# Side-chain changes in a minibinder against the E9imm peptide

The target is the E9imm peptide from Micromonosporaceae.

Target sequence: MQVTEGPPQQNRSLDDAERRRAMEMIRRVRDPQIPDEAASALLDDLSKLLVYPRVSDLLFWRTPELTDEEVIAEALQYHPFVG

Starting binder sequence: SMTQDEVRAMFVAMVERAIDAAGSEEMREALRELLRKIEGAPPQPTPEAFAVRLYAMFRQMMREVRRAFGQ

Structure prediction before any mutation:
Amino acid sequence: MQVTEGPPQQNRSLDDAERRRAMEMIRRVRDPQIPDEAASALLDDLSKLLVYPRVSDLLFWRTPELTDEEVIAEALQYHPFVG
Amino acid sequence: SMTQDEVRAMFVAMVERAIDAAGSEEMREALRELLRKIEGAPPQPTPEAFAVRLYAMFRQMMREVRRAFGQ
Repeated sequence: MQVTEGPPQQNRSLDDAERRRAMEMIRRVRDPQIPDEAASALLDDLSKLLVYPRVSDLLFWRTPELTDEEVIAEALQYHPFVG
Repeated sequence: SMTQDEVRAMFVAMVERAIDAAGSEEMREALRELLRKIEGAPPQPTPEAFAVRLYAMFRQMMREVRRAFGQ
């Protein structure tokens, strides 16, 4: 189905290197022993890479817990106009 | 070894004590939100994995509070 309403945000894709980097950053930030400052920096970097403003919601507050791959997939499909 | 319900109760009690000791209303509100999330958290495959998840949630809430009030 084609979207003909207002301009939706296009689904973003990551190249292989970006995807590998995102996966590593997610694994690091989900490590229960990560230092807090490193976690905060990784969350900021992930938000920029995935263009998703609250990536911590996907990582820590979803029920049931998303896999690392599901986090990336959901962030890349984010469209704030549709909600 | 603890059950998942006992792990949850341990974290709930810990957060409730932190609420009682909190020095600001902003901290208290954040801790109450964490409490609700812990109470609603689904179990994990093992009690150990559940404890890891609840601990990660606690640490993340503290980072969010620090960012909101330390900036």

Every structure and binding outcome here is a computed prediction, with no experimental measurement behind it.

## Ala56 to Leu and Gln60 to Phe

In the binder's third helix, Ala56 grazes target Phe60, while Gln60 rests against target Phe60 and Trp61. Predicted affinity after both changes is sharply reduced from that of the starting binder, which remains the parent sequence. Leu56 reaches target Arg30 and Phe60, but the new phenylalanine lies against target Leu43 instead of the aromatic pair. Binder Arg59 and Arg63 also lose contacts, suggesting that the added bulk displaces the helix.

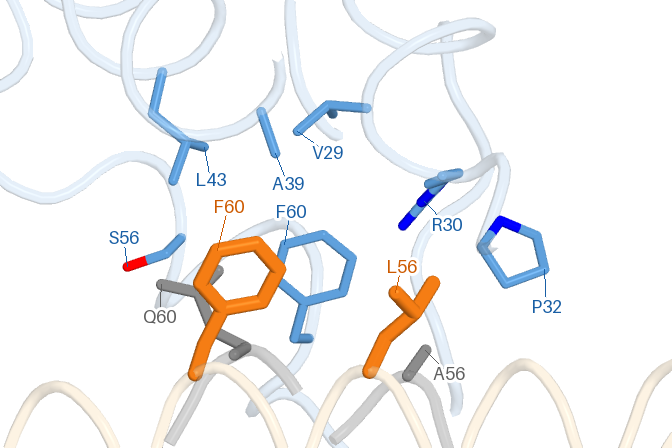
Gln60 to Phe and Ala56 to Leu, old side chains gray and new ones orange, with target Arg30, Leu43 and Phe60 in blue. In every panel, a dashed line is a polar contact in that particular model; the discussion ignores those that don't recur across predictions.

## Gln60 to Ser

Binder Gln60, which lies against target Phe60 and Trp61, becomes a shorter polar residue. With serine in place, the binder is predicted to fall far below the parent sequence. No reliable bound arrangement emerges, perhaps because serine cannot reach across the two rings.

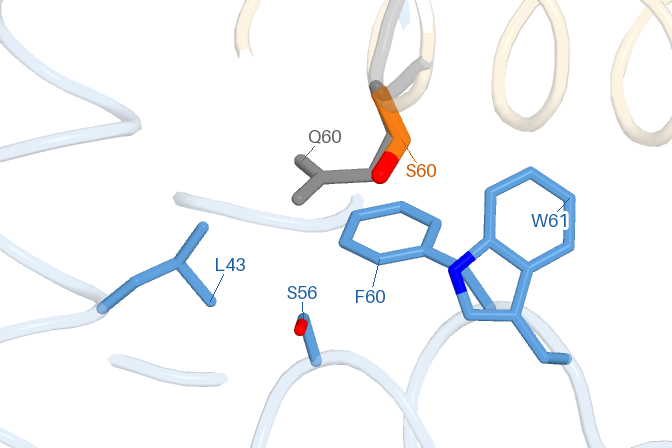
Gln60 to Ser, overlaid on the parent's pose, near target Phe60 and Trp61.

## Ala21 to Arg and Gln60 to Ala

Ala21, in the binder's first helix, has no lasting target contact, whereas Gln60 touches target Phe60 and Trp61. Computed binding for this pair is much weaker, and the binder's placement is uncertain. Lost glutamine packing is the likelier cause, though the changes are not separated.

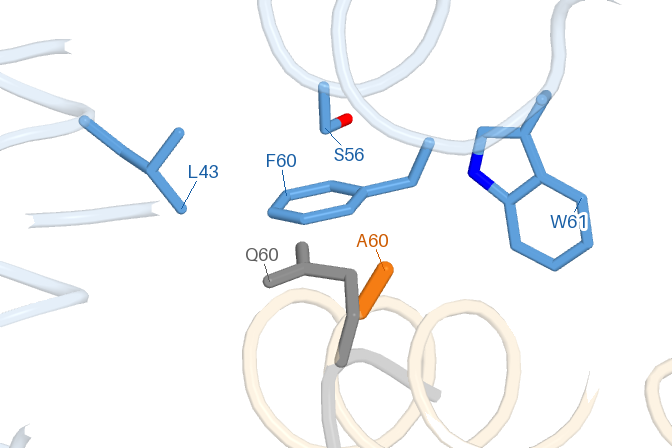
Gln60 to Ala beside target Leu43, Phe60 and Trp61.

## Leu34 to Phe

Leu34, in the binder's second helix, leans on target Trp61. With phenylalanine included, the binder is expected to track the parent sequence closely. The ring also meets Trp61, so either hydrophobic side chain seems to serve. Leucine is retained.

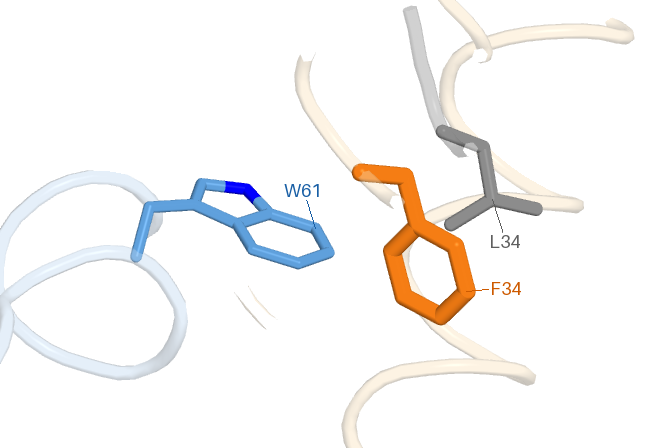
Leu34 to Phe beside target Trp61.

## Arg63 to Lys

Binder Arg63, in the third helix, lies along target Asp36 and Ala39 and forms a salt bridge with the aspartate. The lysine variant is predicted to bind far worse, and it finds no well-defined position. Since the charge is preserved, arginine's reach or its broad, hydrogen-bonding guanidinium group probably matters.

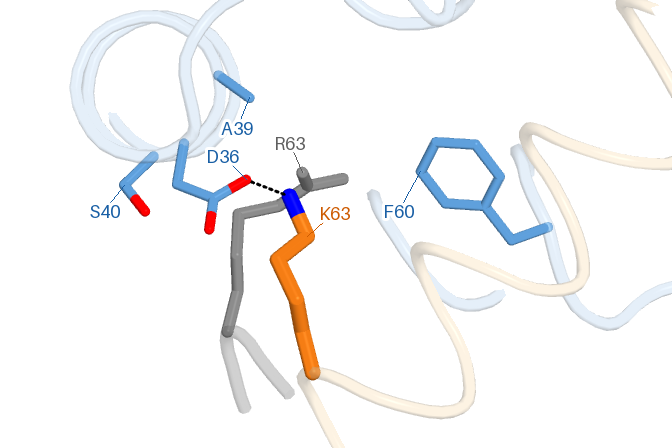
Arg63 to Lys near target Asp36 and Ala39.

## Met57 to Trp and Gln60 to Met

Both of these third-helix binder residues touch target Trp61, and Gln60 also meets target Phe60. Modelled affinity after the two changes drops steeply, leaving no dependable picture of the complex. Tryptophan may crowd the target's ring, or methionine may be a poor substitute for a polar amide.

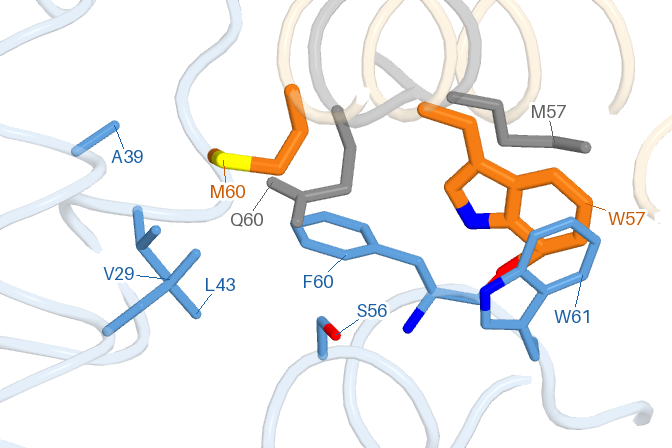
Gln60 to Met and Met57 to Trp around target Phe60 and Trp61.

## Arg67 to Thr

Near the end of the third helix, binder Arg67 forms a salt bridge with target Asp44. With threonine in place, the binder roughly matches the parent sequence in predicted binding. Thr67 makes no persistent contact, suggesting that the bridge adds little, as is common for exposed ion pairs. The change is not carried forward.

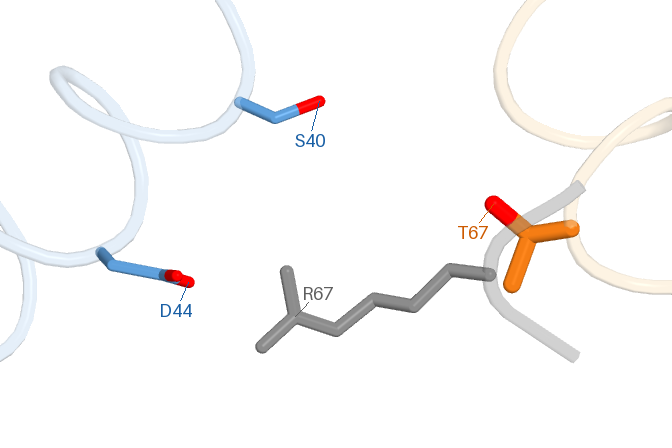
Arg67 to Thr near target Ser40 and Asp44.

## Lys37 to Arg and Gln60 to Tyr

Binder Lys37 reaches target Trp61 from the second helix, and Gln60 contacts that ring and target Phe60. The calculation gives far weaker binding for this design, without a settled binding geometry. Tyrosine may be too bulky for the glutamine's place, although a cost from Arg37 cannot be excluded.

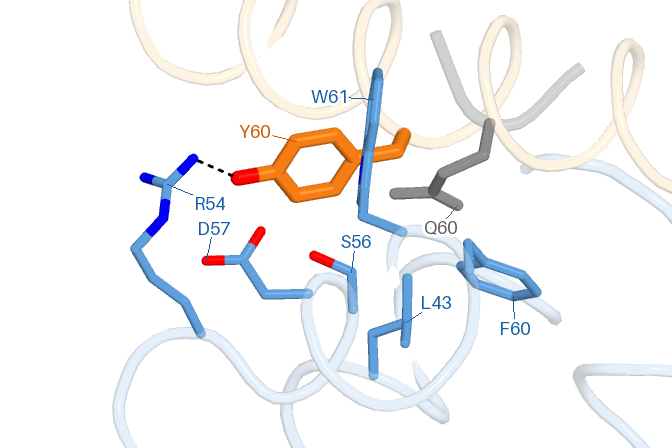
Gln60 to Tyr among target Leu43, Asp57, Phe60 and Trp61.

## Glu64 to Tyr

Glu64, in the binder's third helix, hydrogen-bonds to target Trp61. As long as it carries tyrosine here, the binder is expected to lag far behind the parent sequence. Its position on the target is unresolved. A carboxylate is a good partner for an indole NH, and the larger, neutral phenol probably cannot take over that role.

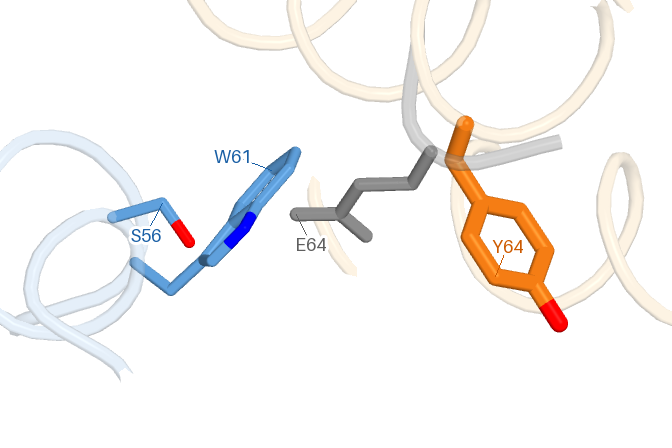
Glu64 to Tyr, overlaid on the parent's pose, near target Ser56 and Trp61.

## Tyr55 to Leu and Arg67 to Glu

In the binder's third helix, Tyr55 only brushes target Pro32, and Arg67 pairs with target Asp44. This variant is predicted to bind better and becomes the parent sequence, with both changes kept. Leu55 settles against Pro32, while Glu67 has no steady partner. A closer nonpolar fit to the proline is a plausible cause, since removing the salt bridge earlier made little difference, but neither change is tested alone.

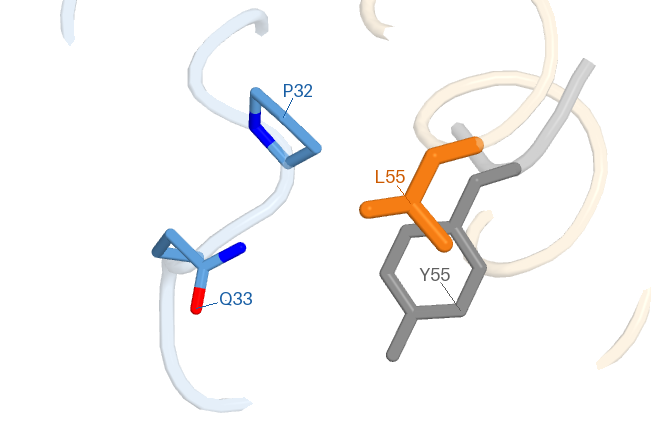
Tyr55 to Leu beside target Pro32 and Gln33.

## Glu64 to Trp

In the new parent sequence, binder Glu64 both hydrogen-bonds to target Trp61 and lies against it. Predicted affinity after the change to tryptophan is greatly reduced, and no trustworthy complex results. As with tyrosine, a large ring seems unable to replace the carboxylate.

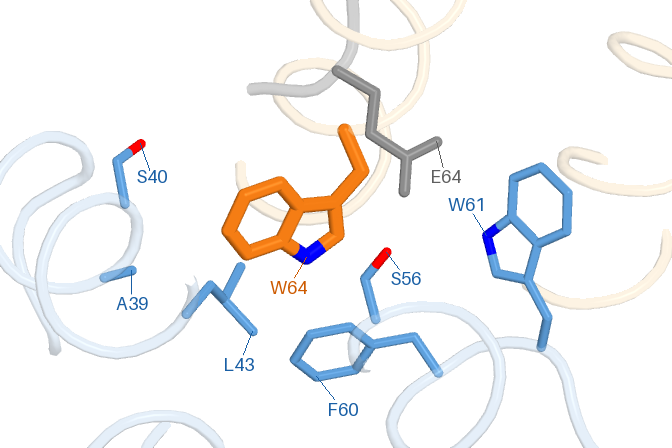
Glu64 to Trp with target Leu43, Phe60 and Trp61.

## Leu55 to Phe

Binder Leu55 sits against target Pro32. With phenylalanine in place, the binder underperforms the parent sequence in the prediction. Phe55 still touches Pro32, so the contacts do not explain the loss, although a preference for an aliphatic side chain would also fit the earlier result with tyrosine.

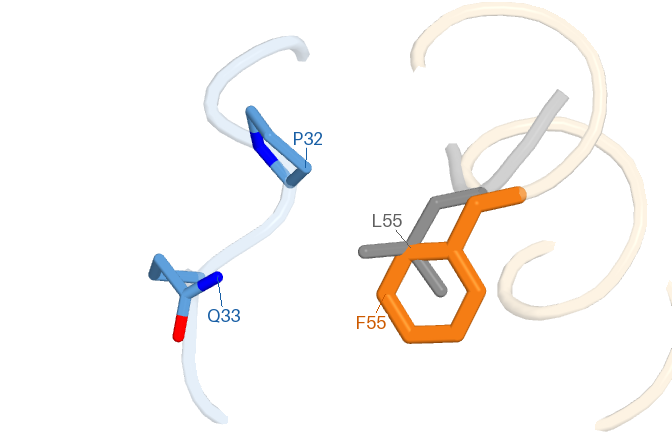
Leu55 to Phe beside target Pro32 and Gln33.

## Met57 to Ile

Binder Met57 rests on target Trp61. Computed binding with isoleucine is much weaker. Ile57 keeps that contact, but binder Leu34 loses its own with Trp61, and binder Lys37 gains a hydrogen bond to the backbone of target Arg62. The stiffer, beta-branched side chain may alter how both helices sit around the tryptophan.

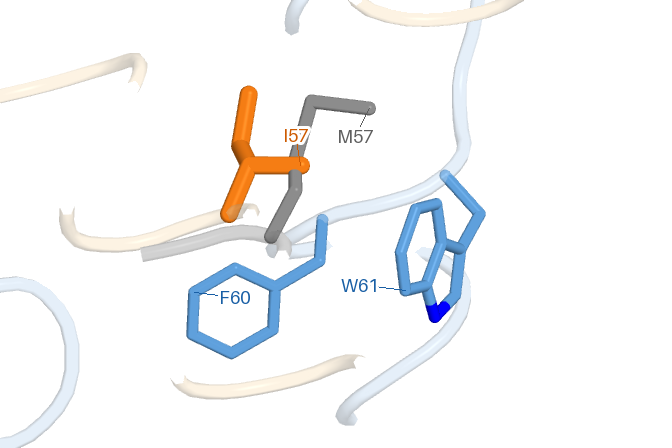
Met57 to Ile next to target Phe60 and Trp61.

## Ala56 to Leu

In the current parent sequence, binder Ala56 contacts target Pro32. With leucine included, the binder is expected to outbind that parent, and the change is carried forward. Leu56 spans target Arg30, Pro32 and Phe60, apparently filling enough space to outweigh two lost contacts: binder Leu55 with target Pro32, and binder Arg63 with target Ala39. This points to Gln60 to Phe as the liability in the first design, although the surrounding sequence differs.

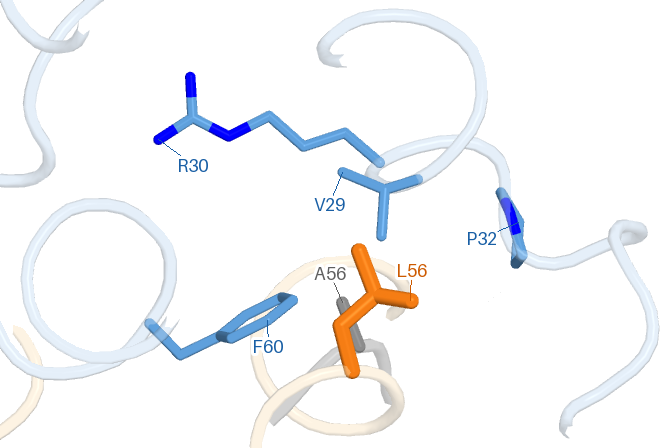
Ala56 to Leu among target Val29, Arg30, Pro32 and Phe60.

## Lys37 to Phe and Arg63 to Ile

Binder Lys37 touches target Trp61, and binder Arg63 is salt-bridged to target Asp36. The double variant binds far worse in the model. Phe37 stays against Trp61, but Ile63 merely skims target Asp36, Ala39 and Ser40. Binder Gln44 also loses its hydrogen bond to target Glu65, and binder Glu64 its packing against Trp61. Given the lysine result, removing Arg63 is the likelier cause, though Phe37 may contribute.

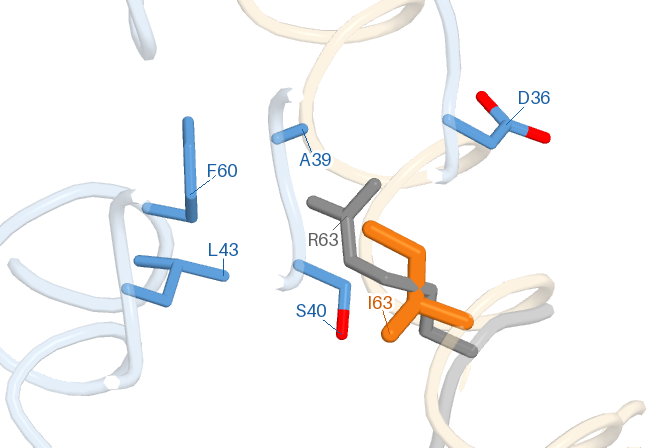
Arg63 to Ile near target Asp36, Ala39 and Ser40.

## Leu34 to Tyr and Arg53 to Tyr

Binder Leu34 now has only glancing contact with target Trp61. Binder Arg53, in the third helix, hydrogen-bonds to the target backbone at Leu59, Phe60 and Arg62. It also lies against target Phe60 and Glu65 and salt-bridges the latter, despite the like charge of target Arg30 nearby. Predicted affinity after both changes is severely reduced, with no clear docking position. Tyrosine could hardly reproduce the arginine's network, which probably explains much of the loss, though Tyr34 may share responsibility.

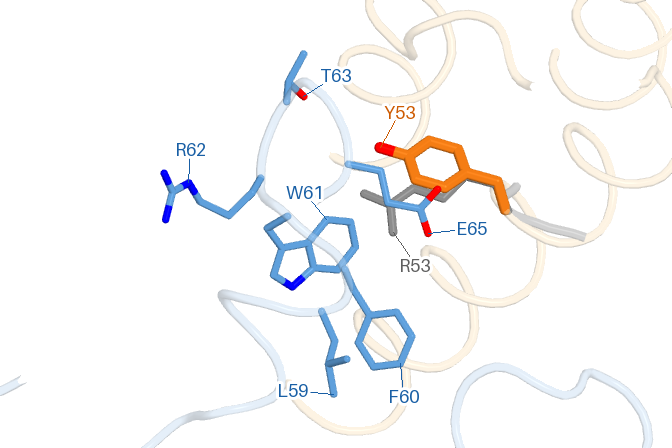
Arg53 to Tyr, overlaid on the parent's pose, with target Leu59, Phe60, Arg62 and Glu65.

## Met61 to Gly

Met61, in the binder's third helix, lies against target Trp61. With glycine in place, predicted binding is about level with the parent sequence, which is retained. Gly61 scarcely reaches the ring, and the hydrogen bond from binder Gln44 to target Glu65 disappears, so neither contact appears essential.

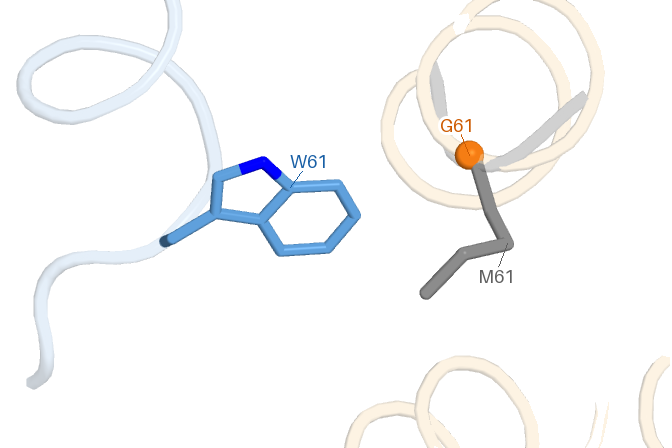
Met61 to Gly beside target Trp61.

## Leu56 to Glu

Binder Leu56 nestles among target Arg30, Pro32 and Phe60. Computed binding with glutamate is far weaker, and the binder cannot be placed with confidence. Burying a charge against proline and phenylalanine probably costs more than pairing with Arg30 could repay.

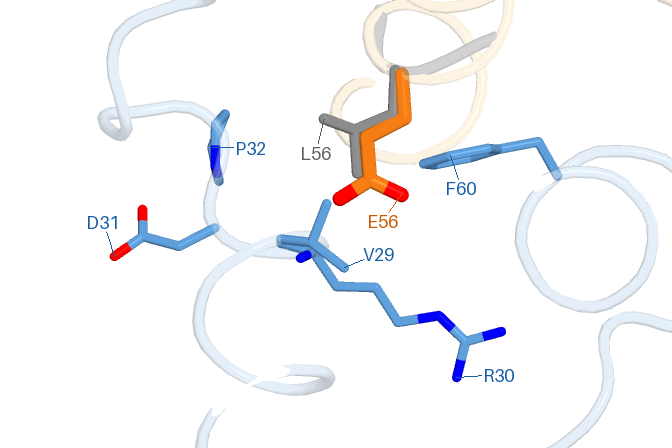
Leu56 to Glu, overlaid on the parent's pose, near target Arg30, Pro32 and Phe60.

## The best design and what the target wants

The best design carries Tyr55 to Leu, Ala56 to Leu and Arg67 to Glu. It is predicted to bind far better than the starting binder, through a confidently modelled interface.

Final binder sequence: SMTQDEVRAMFVAMVERAIDAAGSEEMREALRELLRKIEGAPPQPTPEAFAVRLLLMFRQMMREVREAFGQ

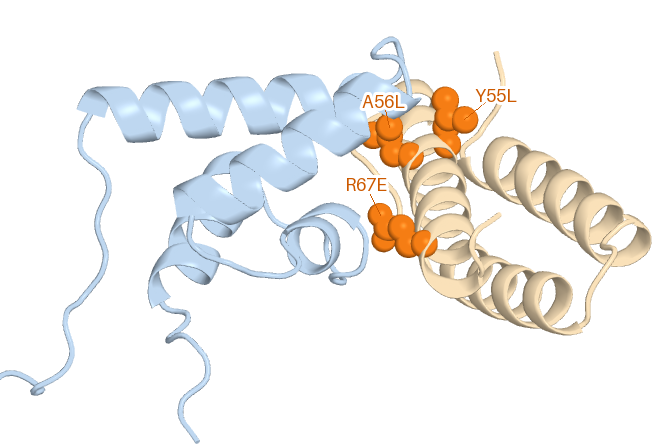
The whole final complex, target pale blue and binder pale orange, with side chains that differ from the start as orange spheres.

The predictions favor a binder whose third helix combines close packing with specific polar contacts. Leucine at binder position 56 suits the patch formed by target Arg30, Pro32 and Phe60 better than alanine, and far better than glutamate. At neighboring position 55, leucine is preferred to phenylalanine.

Around target Phe60 and Trp61, the favored binder residues are flexible and unbranched near the backbone: Met57, Gln60 and the hydrogen-bonding Glu64. Every design that replaces one of them fares much worse, though several carry a second change.

On either side, the predictions favor arginines. Binder Arg53 engages the target backbone and Glu65, while binder Arg63 pairs with target Asp36, where even lysine falls short. Binder Arg59 and Arg66 also bridge to Asp36, but their importance is untested.

Binder positions 34, 61 and 67 tolerate the single changes tried, so a visible contact need not be an important one. The changes to avoid, by these predictions, are a negative charge at 56, beta-branching at 57, a small or aromatic residue at 60, an aromatic ring at 64, and the loss of Arg63 or, probably, Arg53.